Scientist: A tyrosine on a strand of the target lies amid the binding site. The target is a response regulatory domain-containing protein from Methanobacterium, and the design is a minibinder.

Target sequence: MKKPVKVLLVEDNPADIRWTVEIFKEYHIPTEIRTVKDGAEALNFLYRKGKCKDNFNPDIIILDLYLPLINGHEILKRIKNDKNLNSIPAIILTASNSPEDVKIAYKNHVDCYISKPLDFRGLMKIIQHTGKFGLTVPSMLDISKCQACDIFRFKHYPV

Starting binder: MELLYYLEKNNVEIELYKVDDKYYVFFERKPEDGDRPPAFMMMSLDTKEEADLVVKDLKEIYLN

In silico complex, binder last:
Amino acid sequence: MKKPVKVLLVEDNPADIRWTVEIFKEYHIPTEIRTVKDGAEALNFLYRKGKCKDNFNPDIIILDLYLPLINGHEILKRIKNDKNLNSIPAIILTASNSPEDVKIAYKNHVDCYISKPLDFRGLMKIIQHTGKFGLTVPSMLDISKCQACDIFRFKHYPV
Amino acid sequence: MELLYYLEKNNVEIELYKVDDKYYVFFERKPEDGDRPPAFMMMSLDTKEEADLVVKDLKEIYLN
């Protein structure tokens, strides 16, 4: 029985939204993704958890720095200073390579900072391998424990 | 802040720091002849075992 990872994605660029969603699908990670397009929507969403009819409590927050109205650093700071929210892992995924942005994010206790357009596939392999942020392949796909189960060899089957 | 690991090879830089009870992995890939933009990652980890695994994976992915 698998439980999807609940992701809050704070991103206003439709192409970046689509790219992020496609990466999770490519790695077969069951996810439930809720997207908000600015910092005010993100904070309203996060502070409504006691009144949320869908009971969507994010397991992870993915956050761009360059957002309309409220800067992503301010959002990160509010999340990490709130006792009800600070246990939720926060990943910054942004076009900024500025050392100052990295320093501010570090001081605000970001869990991971990734520059766009980094090879996000390579980083997803690392995150999956470590199990960081709950992003793992379901254990039923661990074929190293079952020598009689050859379900990952279907592509080229003269074996 | 204590530096535990450093590597610079083929325009890739990997650093591991221990700060208090946490471990921080920094990764940077500089463009080679301008064919790709620079890439940067920082990741906070709770244990040295997790950090060592991240460093190992970064080396396998980006230096091979």

Colleague: That is the target's Tyr113. Binder strand 4 pairs with that strand, while binder helix 1 rests against target Ile126. Every structure and binding outcome here is computed, with nothing measured.

Scientist: What about histidine in place of the binder's Phe40 and methionine in place of Leu45, on strand 4, with phenylalanine in place of helical Asp57?

Colleague: The modelled interaction gets much weaker, with no reliable pose. Phe40 had covered target Val102 and Tyr113, and Asp57 hydrogen-bonded to target His129. Histidine may be too polar there, but no replacement is isolated.

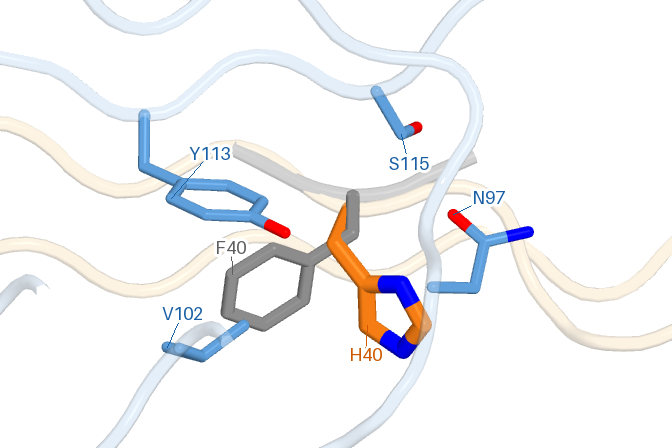
Histidine in place of Phe40 near target Val102 and Tyr113, with the old side chain gray, the new orange and the target blue. In every panel, a dashed line is a polar contact in that particular model; the text follows the consensus of the predictions, so the two can differ.

Scientist: And arginine in place of Ser44 on strand 4, with aspartate in place of helical Tyr62?

Colleague: This is predicted to improve binding, and becomes the parent sequence for subsequent steps. Arg44 keeps serine's backbone bonds and adds a salt bridge to target Asp111, plausibly outweighing nearby target Lys80's like charge and position 62's lost contact with target Asp119.

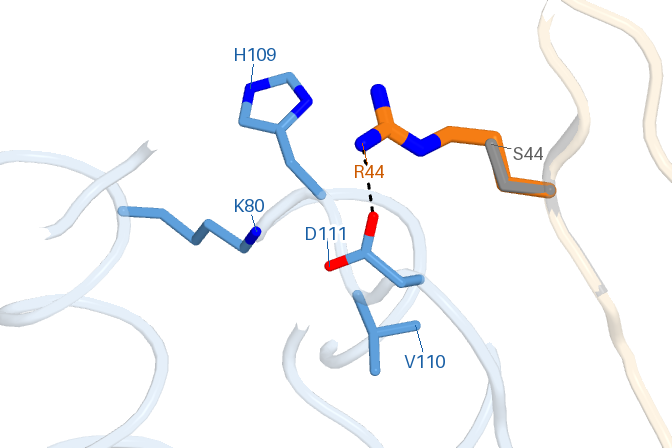
Arginine in place of Ser44, with target Lys80 and Asp111.

Scientist: Next, methionine in place of Leu7 and isoleucine in place of Val19, on strands 1 and 2, with arginine in place of helical Val54?

Colleague: Expect a much weaker binder, differently docked. Ile19 meets target Tyr106, but Arg54 loses valine's contact with target Ile126, whose hydrocarbon surface probably disfavors charge.

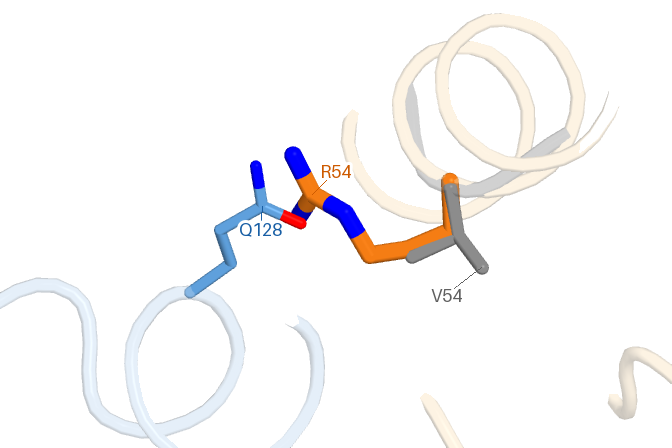
Arginine in place of Val54, with target Gln128.

Scientist: Alanine in place of terminal Met1, glutamine in place of Arg44 and histidine in place of Val54?

Colleague: They are predicted to be highly damaging. The salt bridge and Ile126 contact disappear as the binder relocates, with Gln44 now by target Ser115 and His54 by target Pro99.

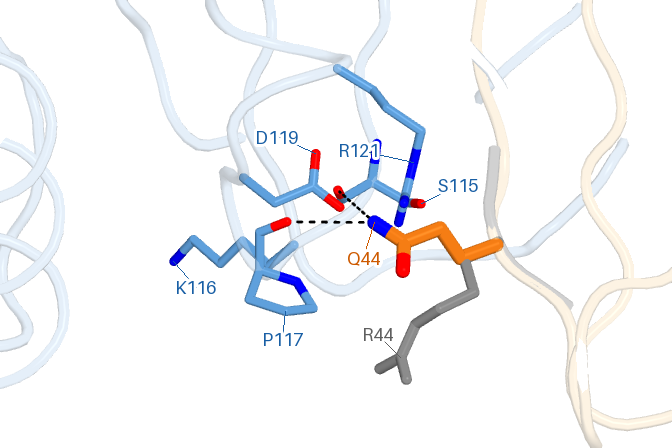
Glutamine in place of Arg44, with target Ser115 and Pro117.

Scientist: Aspartate in place of Leu45, plus glutamate in place of both Lys48 and Asp57 on the helix?

Colleague: The modelled interaction gets weaker. In a different pose, position 45 leaves target Lys132, and position 57 trades target Ile126 and His129 for Pro99 and Lys103.

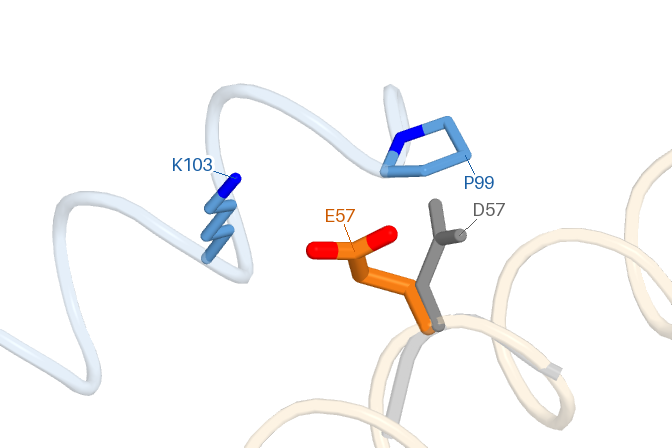
Glutamate in place of Asp57, with target Pro99 and Lys103.

Scientist: Tyrosine in place of Met42 on strand 4, with helical glutamine in place of Leu53 and phenylalanine in place of Leu58?

Colleague: These are predicted to impair binding severely, leaving docking uncertain. Met42 had nestled against target Val102, Tyr106 and Tyr113, and the leucines against the target helix bearing Ile126. Rigid rings may crowd these surfaces.

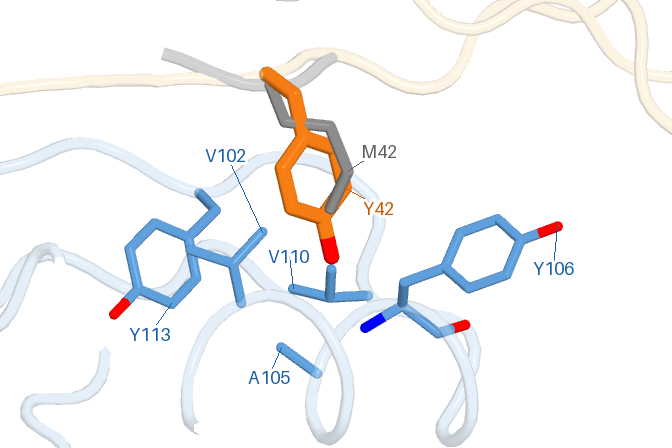
Tyrosine in place of Met42, with target Val102, Tyr106 and Tyr113.

Scientist: Along strand 4, tyrosine in place of Met41, lysine in place of Met43 and aspartate in place of Leu45?

Colleague: A far weaker binder is expected, with no dependable pose. Met41 had grazed target Leu123 and Met43 touched target Cys112; burying charge there is probably costly.

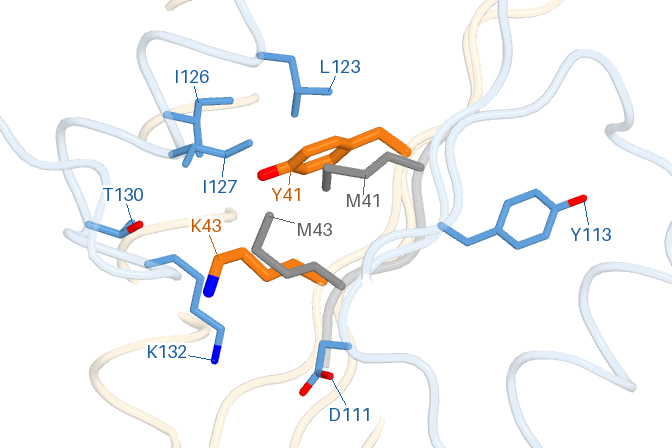
Tyrosine in place of Met41 and lysine in place of Met43, near target Leu123 and Ile126.

Scientist: On strand 1, phenylalanine in place of Tyr5 and methionine in place of Leu7?

Colleague: The pair is predicted to be tolerated, without gain, so the parent sequence stands. Position 5 loses target Phe152, apparently a dispensable contact, and position 7 stays outside the interface.

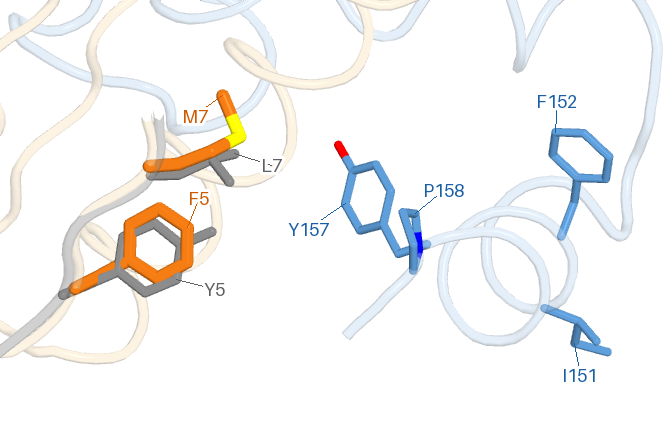
Phenylalanine in place of Tyr5 and methionine in place of Leu7, with target Phe152.

Scientist: Tryptophan in place of Tyr6 on strand 1, and glutamine in place of Leu45?

Colleague: The modelled interaction weakens sharply. Gln45 only brushes target Lys132, whose hydrocarbon stem may prefer leucine. Position 6 makes no lasting target contact either way, though tryptophan could disturb the fold.

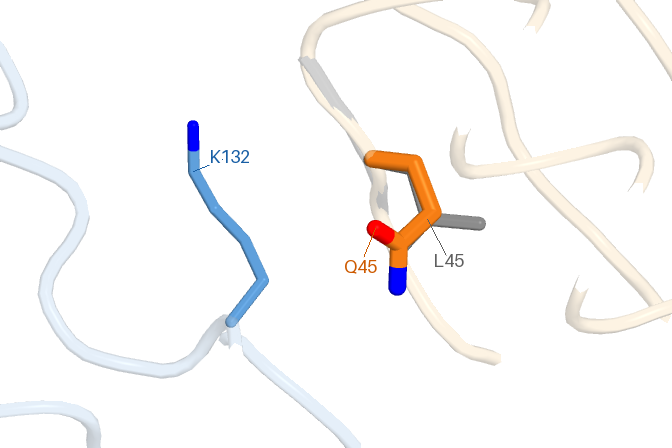
Glutamine in place of Leu45, with target Lys132.

Scientist: Arginine in place of Tyr5, and tyrosine in place of Phe40?

Colleague: This step is predicted to be advantageous, and both carry forward. Arg5 lets go of target Phe152. Tyr40 leaves target Tyr113 but keeps Val102 and reaches the loop around Asn97, whose polarity may suit a hydroxyl.

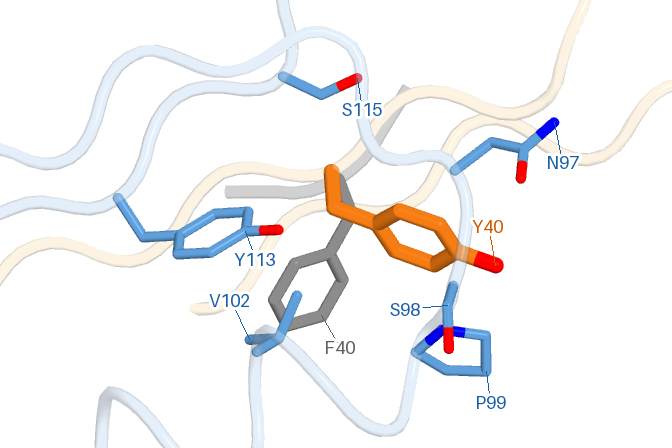
Tyrosine in place of Phe40, with target Asn97, Pro99 and Val102.

Scientist: Isoleucine in place of loop residue Arg36, and glutamine in place of Ala39 on strand 4?

Colleague: Predicted binding is essentially unchanged, so neither is kept. Position 36 remains free, while Gln39 exchanges alanine's contact with target Leu118 for glancing ones at Ser115 and Pro117.

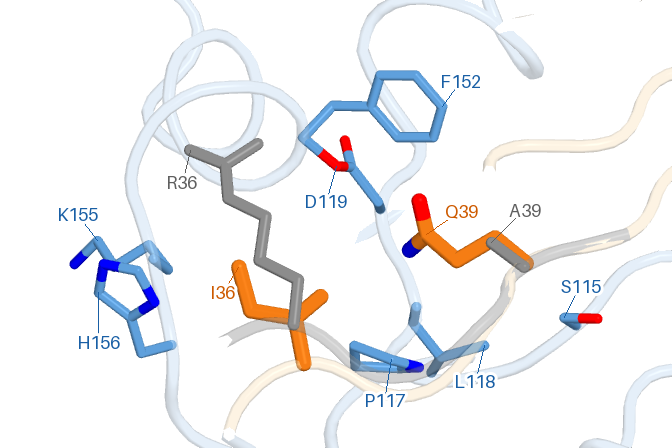
Glutamine in place of Ala39 and isoleucine in place of Arg36, with target Pro117 and Leu118.

Scientist: On the helix, threonine in place of Asp57, aspartate in place of Glu60 and tyrosine in place of Asp62?

Colleague: The modelled interaction gets stronger, giving a new parent sequence. Tyr62 lies against target Asp119 and hydrogen-bonds to its backbone, perhaps compensating for position 57's lost bond to target His129. Position 60 stays uninvolved.

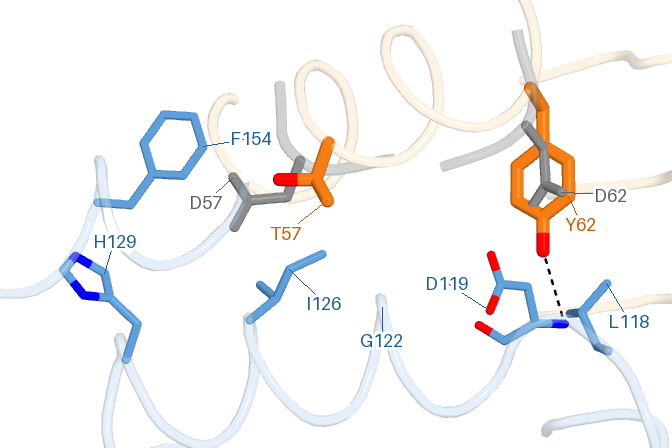
Threonine in place of Asp57 and tyrosine in place of Asp62, with target Asp119 and His129.

Scientist: Histidine in place of loop residue Pro37, with helical tyrosine in place of Lys56 and serine in place of Ile61?

Colleague: They are predicted to be neutral, and are dropped. His37 still touches target Asn97; Tyr56 gains target Tyr157 while Ser61 loses target Gly122, possibly an even trade.

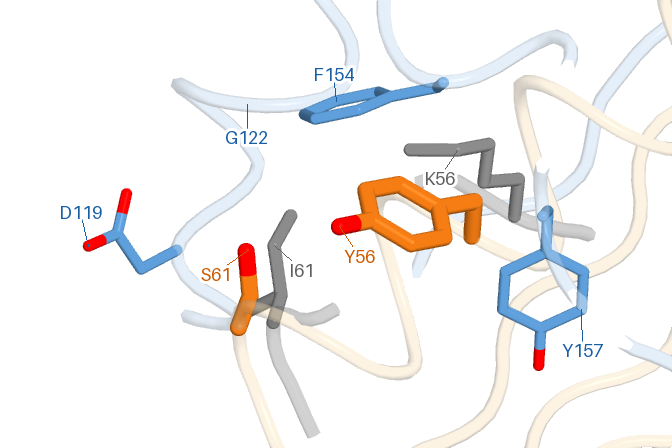
Tyrosine in place of Lys56 and serine in place of Ile61, with target Gly122 and Tyr157.

Scientist: Isoleucine in place of Arg36 and glutamine in place of Ala39 again, now with phenylalanine in place of Tyr40?

Colleague: This is expected to be a stronger binder, and all are retained. Phe40 regains target Tyr113, Ile36 meets target Phe154, and Gln39 bonds to target Asp119's backbone. Binder Arg29 also forms a salt bridge with Asp119. The parent sequence has changed since that pair's earlier step, so Phe40 cannot take sole credit.

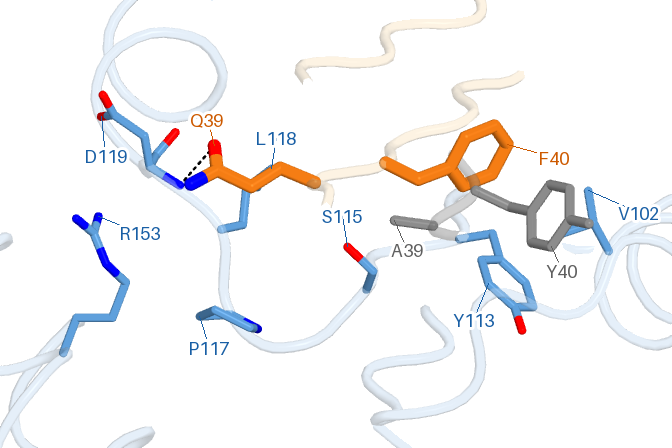
Phenylalanine in place of Tyr40 and glutamine in place of Ala39, with target Tyr113 and Asp119.

Scientist: Glutamine in place of Arg29 on strand 3, and alanine in place of Leu58?

Colleague: That is predicted to impair binding. Neutral Gln29 forfeits the salt bridge, and the shorter Ala58 keeps target Ile126 but loses Gly122. Either could matter.

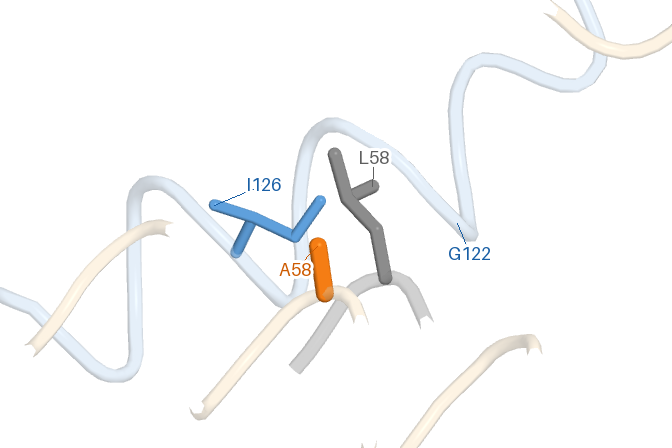
Alanine in place of Leu58, with target Gly122 and Ile126.

Scientist: Glutamate in place of Gln39, serine in place of Leu45 and methionine in place of Leu58?

Colleague: The modelled interaction becomes far weaker, although Ser45 hydrogen-bonds to target Lys132. Glu39 cannot donate glutamine's hydrogen bond and may repel target Asp119. Met58 loses target Gly122, and Arg29's salt bridge breaks.

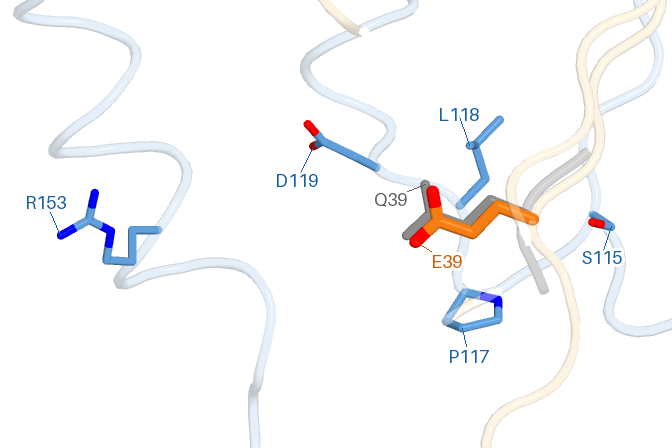
Glutamate in place of Gln39, with target Leu118 and Asp119.

Scientist: Methionine in place of both Ile36 and Leu53, with tyrosine in place of Ile61?

Colleague: Together they are predicted to be very damaging. Position 36 loses target Phe154, position 53 target His129, and position 61 its snug fit against target Arg121 and Lys125. The binder shifts, perhaps to accommodate the ring, and Arg29's salt bridge goes.

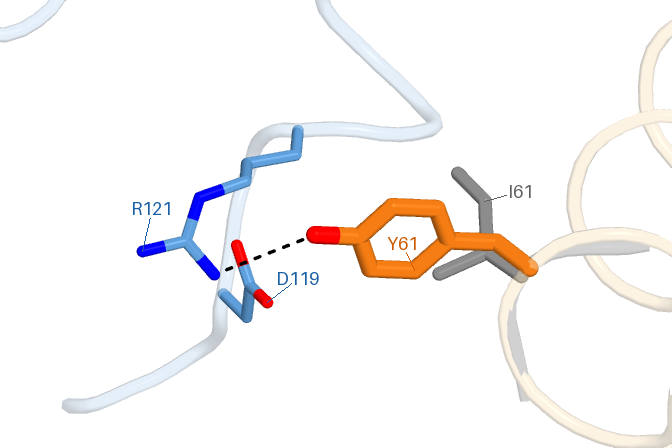
Tyrosine in place of Ile61, with target Asp119 and Arg121.

Scientist: Which design comes out best?

Colleague: The one from the step restoring Phe40, expected to be a much stronger binder than the start.

Its sequence: MELLRYLEKNNVEIELYKVDDKYYVFFERKPEDGDIPPQFMMMRLDTKEEADLVVKTLKDIYLN

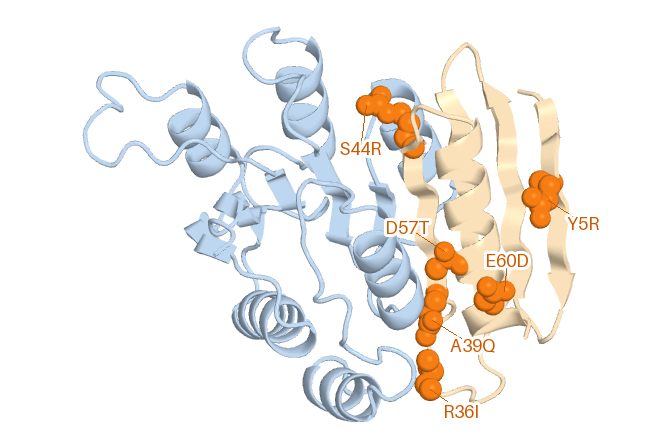
The final complex, target pale blue and binder pale orange, with side chains differing from the start as orange spheres.

Scientist: What does this target want from a binder?

Colleague: The predictions favor a strand paired with target Asp111, Tyr113 and Ser115, carrying an aromatic ring at binder position 40, methionines at 41 to 43 and leucine at 45. On the binder helix, they favor aliphatic Leu53, Val54 and Leu58 along the target's Gly122-to-Thr130 stretch. Around that core, binder Arg44 and Arg29 suit target Asp111 and Asp119, while binder Gln39 and Tyr62 bond to Asp119's backbone.

They disfavor charged or polar groups at binder positions 43, 45 and 54, rings at 41, 42 and 58, and an acid at 39. Replacements always came in combination, so each individual preference remains an inference.